Researcher: The target is an acyltransferase from Bacteroidota: MIFARTSIHIGQGCAISWNCELIDDDMHSLLEGDSKLPSAKPITIGEHVWIGANSKILKGVNIGNGAIVAAGSIVTKDVPDGALVGGVPAKVIKYNVNWA

The starting design is a 94-residue minibinder: SYSFREQRRMARRYIRILQRLLQSPKLDSVVKAVVREWIIALRELIQRIRAAREEIRRAPEGERRRARRRAQREFGLFLTATSEFIEAVKELAS

Predicted complex (target, then binder):
């Protein structure tokens, strides 16, 4: 189940495999004298993105069109268009990939 | 589209290819960790293909075709992404 507090945008033609988490909130509230809570940051996933199984996409991440997120990755930073990223934390492995 | 049997065969072949690529001294430890995680996911894929086949066989006749097509599409996309990943790893290992 995707857990969203603010907004998660997913473009057309994406495929998200099993056991993925899109987490637009850090799940912790920070209070400091003024009772302010940290806000969630939206996640934007472009068009024709493939997200491999067991991956996590953290708050504020923008994933470019045509990107591939390798299975088991934790994505903490923006992913360029057409990039294959992977790992914990995810880093670019290859540019200009073309899936499906 | 590929049948469930063909998709399992492809997944097993991709696992063998990735296992051979893990032997390359040109791949660093970070890339090798990514490859290992993808192999785990491919083994999970094989299990999911088997479970889908069994679930569909037990389903009412009128639901089987649609359920099969949906599962085959999901598995097919995973295999296509895997093919792209293999090409990327081969490039790094060359």
């Amino acid at each position: 189940m995707i857990f969203a507090r603010t907004s998660i945008h997913i473009g057309q033609g994406c495929a998200i495999s099993w056991n993925c988490e899109l987490i637009d909130d850090d799940m912790h509230s920070l209070l400091e004298g003024d009772s302010k809570l940290p806000s969630a940051k939206p996640i934007t996933i472009g068009e024709h993105v493939w997200i491999g199984a067991n991956s996590k996409i953290l708050k504020g991440v923008n994933i470019g069109n045509g990107a591939i997120v390798a299975a088991g990755s934790i994505v903490t930073k923006d992913v360029p268009d057409g990039a294959l990223v992977g790992g914990v934390p995810a880093k670019v492995i290859k540019y200009n990939v073309n899936w499906a | 589209s590929y049948s469930f049997r063909e998709q399992r065969r492809m997944a097993r072949r991709y696992i063998r290819i990735l296992q051979r690529l893990l032997q390359s001294p040109k791949l660093d430890s970070v890339v090798k960790a990514v490859v290992r995680e993808w192999i785990i996911a491919l083994r999970e894929l094989i299990q999911r293909i088997r479970a889908a086949r069994e679930e569909i066989r037990r389903a009412p006749e009128g639901e089987r075709r649609r359920a099969r097509r949906r599962a085959q599409r999901e598995f097919g996309l995973f295999l296509t992404a895997t093919s792209e990943f293999i090409e990327a790893v081969k490039e790094l290992a060359s």

How does it sit?

Modeller: On binder helix 2, Val34 touches target Gly86 and Ile93, Trp38 meets target Trp50 and Ala70, and Glu44, Leu45 and Arg48 gather around target Trp18. Helix 3 runs from Phe78, against both those target tryptophans, to Glu91, paired with target Lys94. All structures and binding changes here are computed, not measured. Each step mutates the best design so far, the template.

Researcher: Does A41E with R48Q make the binder stick better?

Modeller: No, predicted binding is far worse. Binder Ala41 grazes target Trp18 and Ala71, so glutamate may crowd that spot, while glutamine may cover Trp18 less well than arginine. The variant has no reliable pose, and the two effects cannot be separated.

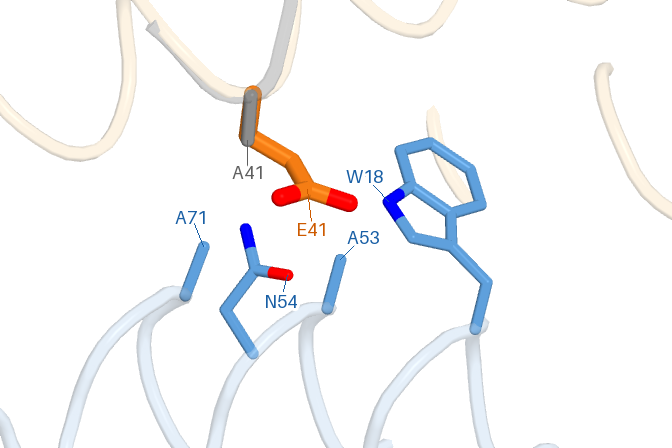
A41E overlaid on the earlier pose near target Trp18, Asn54 and Ala71, with the old side chain gray, the new orange and target residues blue. Each close-up shows one of several predicted models, with close polar atoms joined by dashes; the description keeps to bonds found in a majority of the models.

Researcher: Might E91Y make this a weaker binder?

Modeller: Yes, much weaker in the prediction, with no dependable placement. Tyrosine lacks the charge for binder Glu91's salt bridge with target Lys94, which probably explains the loss.

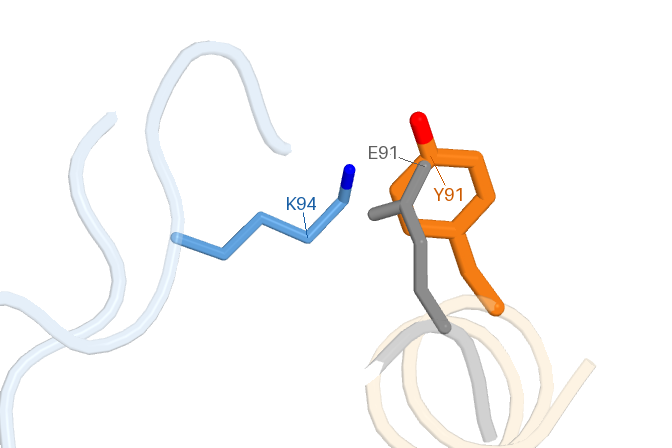
E91Y beside target Lys94.

Researcher: How is binding affected by R48E?

Modeller: Very negatively, as modelled. Binder Arg48 lies against target Trp18, and an electron-rich aromatic face generally suits a cation better than a carboxylate. That is an inference, since the variant's pose is uncertain.

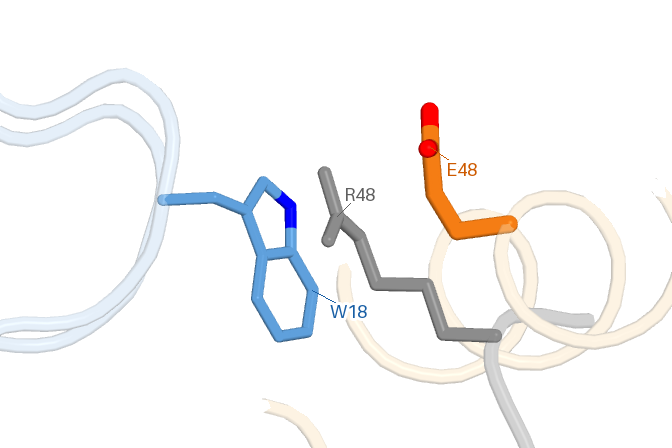
R48E beside target Trp18.

Researcher: How would you describe the impact of F78D with F85Y?

Modeller: Strongly negative, by prediction, leaving no trustworthy pose. Binder Phe78 rests against target Ser17, Trp18 and Trp50, and binder Phe85 against target Leu84. Both mutations add polarity to largely nonpolar contacts, and either could be responsible.

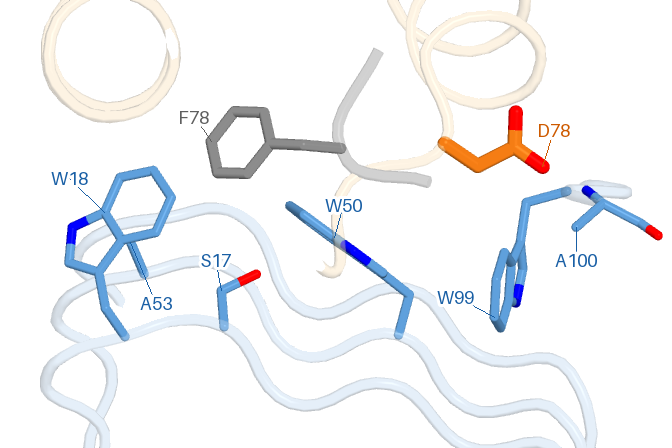
F78D overlaid on the earlier pose near target Ser17, Trp18 and Trp50.

Researcher: Does L45W with L77K weaken the binder?

Modeller: Yes, it is predicted to be far weaker and cannot be placed reliably. Binder Leu45 contacts target Trp18, while binder Leu77 skims target Ala15, Trp50, Trp99 and Ala100. Added bulk at one or charge at the other could hurt.

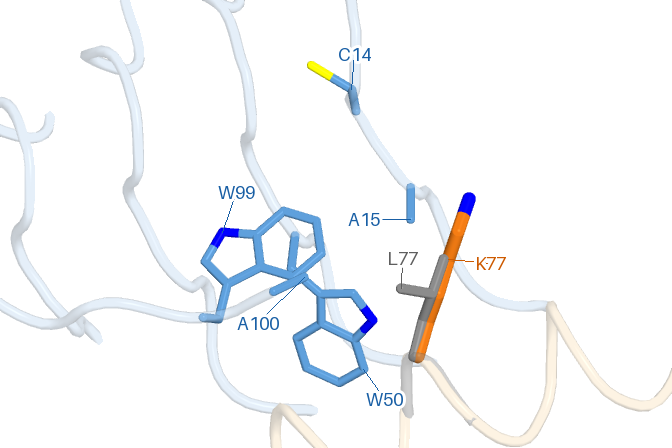
L77K overlaid on the earlier pose near target Ala15, Trp50 and Trp99.

Researcher: With L45W alone, does it hold on as well as the template?

Modeller: No, its computed hold is far poorer, again without a clear pose. This mutation is therefore damaging by itself, perhaps because tryptophan cannot fit where leucine meets target Trp18.

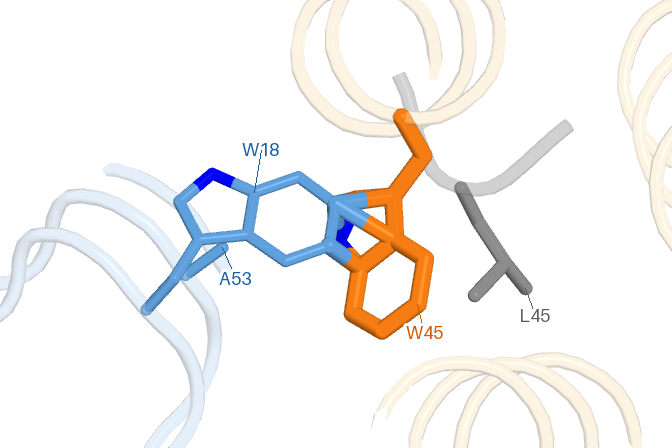
L45W beside target Trp18 and Ala53.

Researcher: In your view, does E84Q with A93I improve binding?

Modeller: No, modelled binding falls sharply, and the placement becomes uncertain. Binder Glu84 lies against target Ile68 and Trp99, whereas binder Ala93 has no lasting target contact. Losing the charge could matter, but so could an indirect effect of isoleucine on the helix.

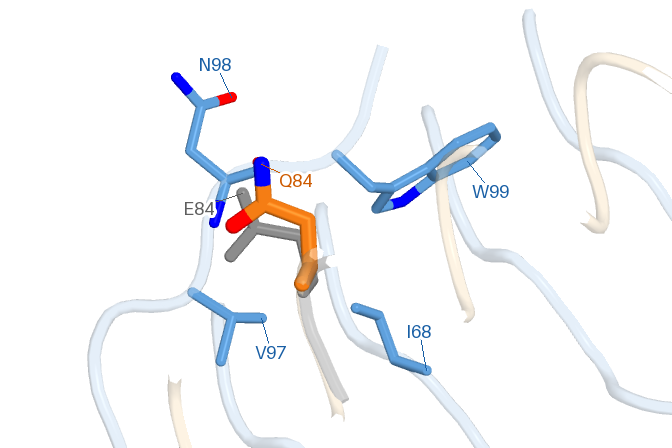
E84Q overlaid on the earlier pose near target Ile68, Asn98 and Trp99.

Researcher: Could you tell me whether F78Q with A81Y weakens it?

Modeller: Yes, it is expected to bind far more weakly, with no convincing pose. Glutamine removes the binder's ring from target Trp18 and Trp50, and tyrosine may be too large where binder Ala81 meets that same Trp50. Neither cause is isolated.

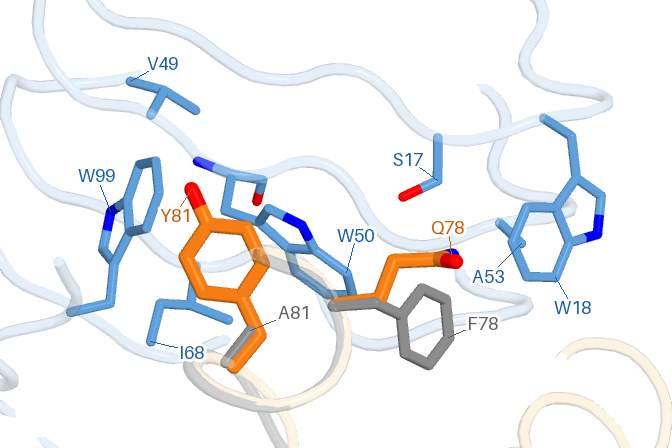
F78Q and A81Y overlaid on the earlier pose near target Trp18, Trp50 and Ile68.

Researcher: How do T80S and S83R together affect binding?

Modeller: Positively, in the prediction, so this becomes the template. Binder Ser80 keeps threonine's contact with target Ala100 and adds a hydrogen bond to its backbone. Binder position 83 has no steady partner before or after. The new bond is a plausible cause, though Arg83 may contribute.

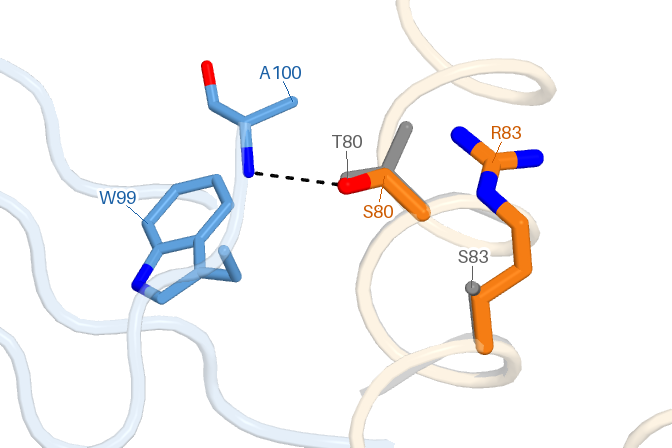
T80S and S83R with target Trp99 and Ala100.

Researcher: What is the impact of V30D?

Modeller: Strongly positive, as computed. Binder Val30 has no persistent target contact, but aspartate forms a salt bridge with target Lys91, apparently extending the interface through a complementary charge. Asp30 joins Ser80 and Arg83 in the template.

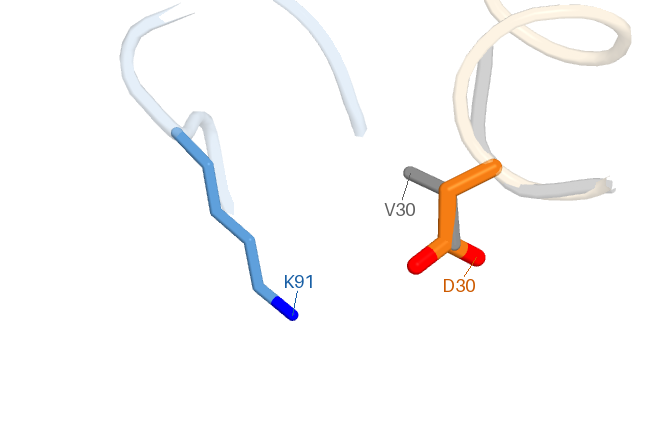
V30D beside target Lys91.

Researcher: Does W38Q make it a weaker binder?

Modeller: Yes, far weaker by prediction. Binder Trp38 presses against target Trp50 and Ala70, while glutamine only brushes target Ala70 and Ala71. Binder Leu77 also loses its packing against target Trp99. A polar amide seems a poor cover for this nonpolar patch.

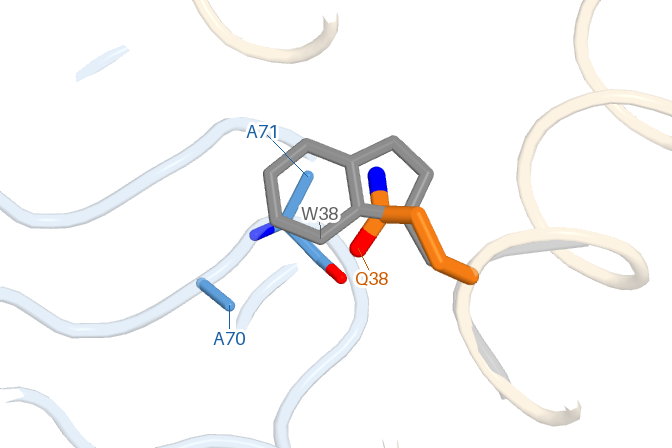
W38Q near target Ala70 and Ala71, with the old binder overlaid on the new pose.

Researcher: Does the E44F variant hold on as well as before?

Modeller: No, it is modelled to hold on much less well. Phenylalanine still touches target Trp18, but cannot make binder Glu44's hydrogen bonds to target Trp18 and Asn54.

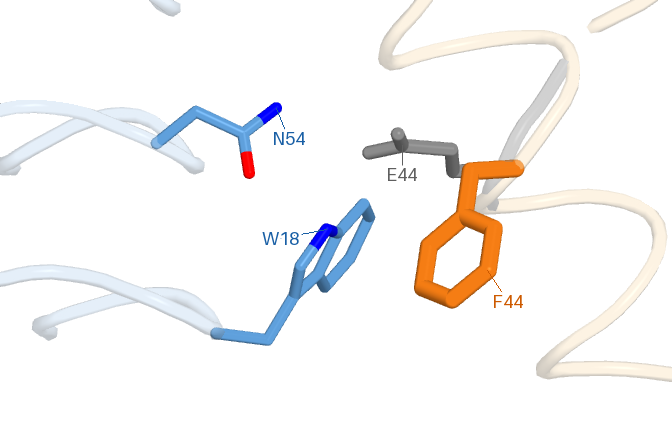
E44F beside target Trp18 and Asn54.

Researcher: Would E44M make it stick better?

Modeller: No, predicted binding is again far worse. Flexible methionine also keeps the contact with target Trp18 and loses the hydrogen bonds, suggesting that packing alone cannot replace glutamate's acceptor oxygens.

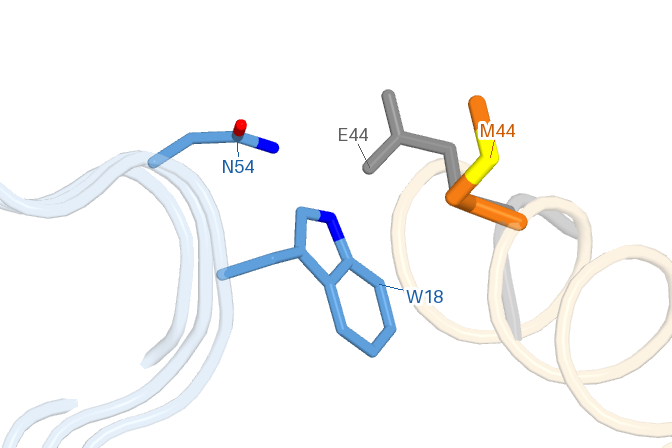
E44M beside target Trp18 and Asn54.

Researcher: I wonder whether V34L weakens binding.

Modeller: Yes, greatly, in the prediction. Binder Val34 sits against target Gly86 and Ile93; leucine keeps Gly86 but trades Ile93 for target Ala70. Binder Asp30's salt bridge with target Lys91 also disappears, so the longer side chain may displace this end of the helix.

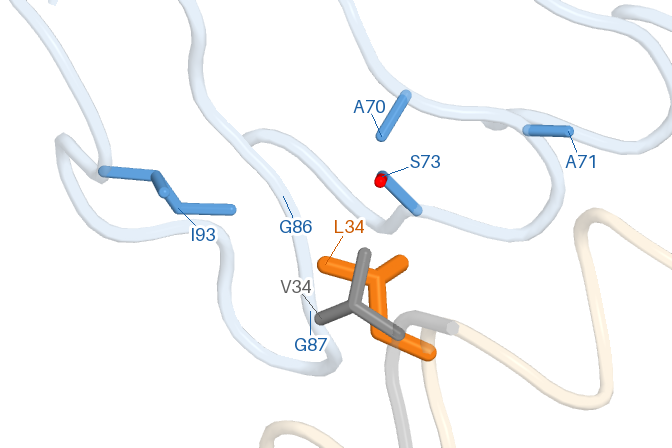
V34L among target Ala70, Gly86 and Ile93.

Researcher: How is binding affected by E37I with E84Q?

Modeller: Very negatively, as computed. Binder position 37 only grazes target Ala71 and Gly72 either way. Binder Gln84 keeps target Ile68 and Asn98, adding Trp99 and a hydrogen bond to Asn98's backbone. However, binder Leu77 and Ser80 lose their packing against target Trp99 and Ala100, respectively. Those losses or the removed charges may outweigh the gains, but neither mutation can be singled out.

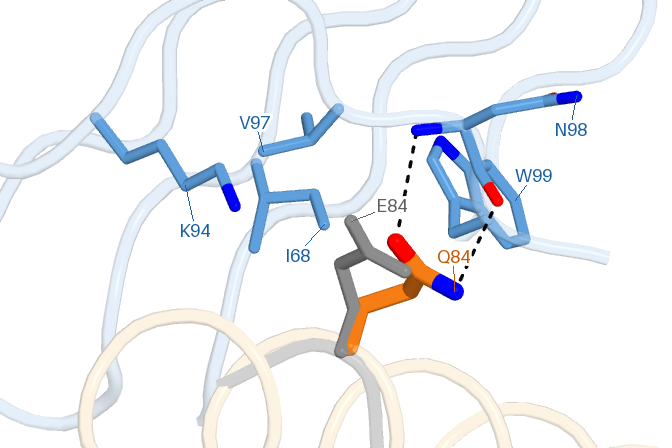
E84Q near target Ile68, Asn98 and Trp99.

Researcher: How would you describe the effect of F78Y?

Modeller: Negative, by prediction. Tyrosine retains binder Phe78's contacts with target Ser17, Trp18 and Trp50, and also reaches target Ala53, hydrogen bonding to its backbone. The contacts do not explain the decline, though burying a hydroxyl can cost more than its bond repays.

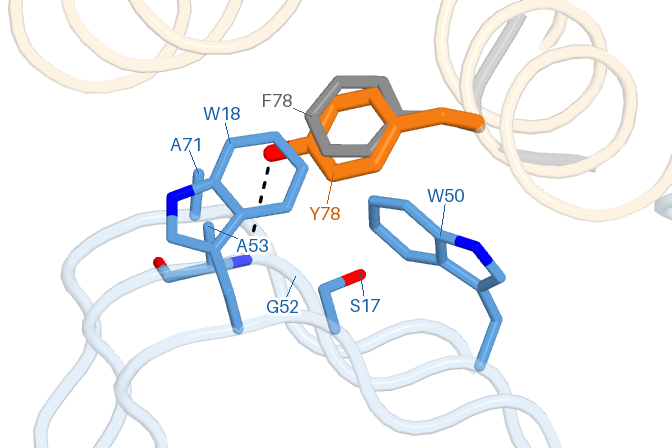
F78Y among target Ser17, Trp18, Trp50 and Ala53.

Researcher: Does L77Y make this a weaker binder?

Modeller: No, a stronger one, as modelled. Binder Leu77 leans on target Trp99, while tyrosine spans target Ala15, Trp99 and Ala100. The larger ring probably fills this space better, and Tyr77 enters the template.

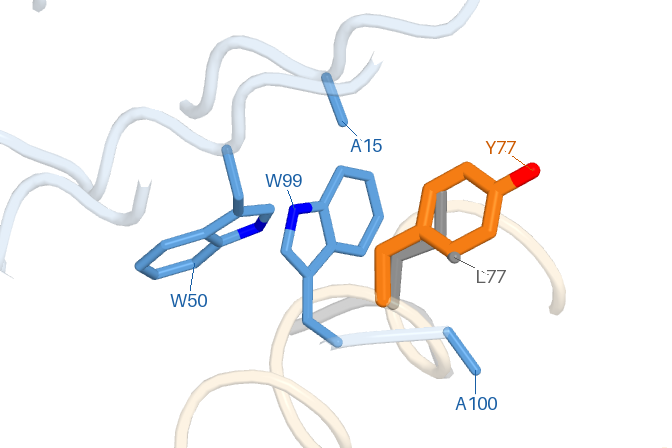
L77Y among target Ala15, Trp99 and Ala100.

Researcher: Does the W38M variant still hold on as well?

Modeller: Yes, about as well in the prediction, and the template keeps Trp38. Methionine retains target Ala70 and swaps Trp50 for Ala71. Binder Glu37 and Phe85 gain contacts with target Gly72 and Ala70, respectively, while binder Glu84 loses a hydrogen bond to target Asn98's backbone. Given glutamine's result, nonpolar character seems to matter more here than a ring.

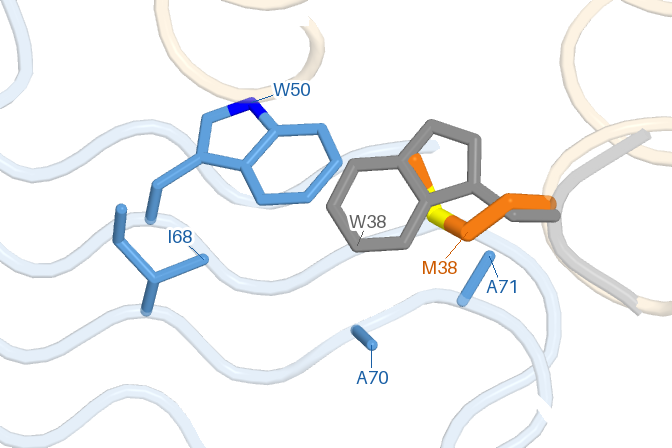
W38M near target Trp50, Ala70 and Ala71.

Researcher: Which design is best overall?

Modeller: The one carrying V30D, L77Y, T80S and S83R, which has a confidently modelled interface and far better predicted binding than the start: SYSFREQRRMARRYIRILQRLLQSPKLDSDVKAVVREWIIALRELIQRIRAAREEIRRAPEGERRRARRRAQREFGYFLSATREFIEAVKELAS

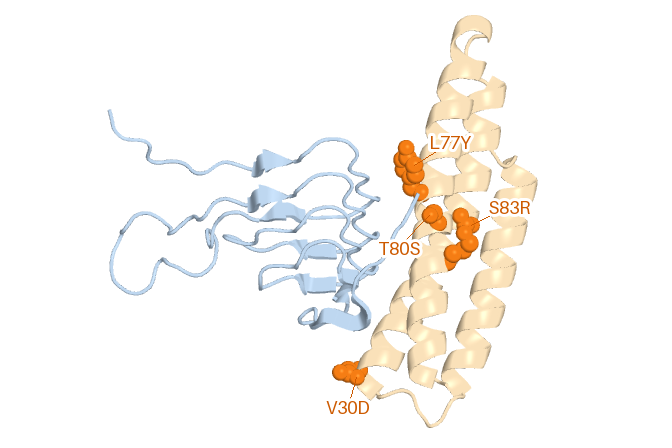
The final complex, with the target pale blue, the binder pale orange and side chains that differ from the start as orange spheres.

Researcher: What does this target want from a binder?

Modeller: The predictions favor nonpolar cover around target Trp18, Trp50 and Trp99: on the binder, leucine at 45, tyrosine at 77, phenylalanine at 78, and tryptophan or methionine at 38. They also favor compact Val34, Arg48 against target Trp18, and Glu44 hydrogen bonding to target Trp18 and Asn54. At the edges, binder Asp30 and Glu91 supply negative charges for target Lys91 and Lys94. Support for binder Ser80, Ala81, Glu84 and Phe85 is less direct, since they change only in paired mutations.

On the binder, the predictions argue against extra bulk at 34 or 45, a polar amide at 38, an acid at 48, an added hydroxyl at 78, and trading the carboxylate at 44 or 91 for a largely nonpolar side chain.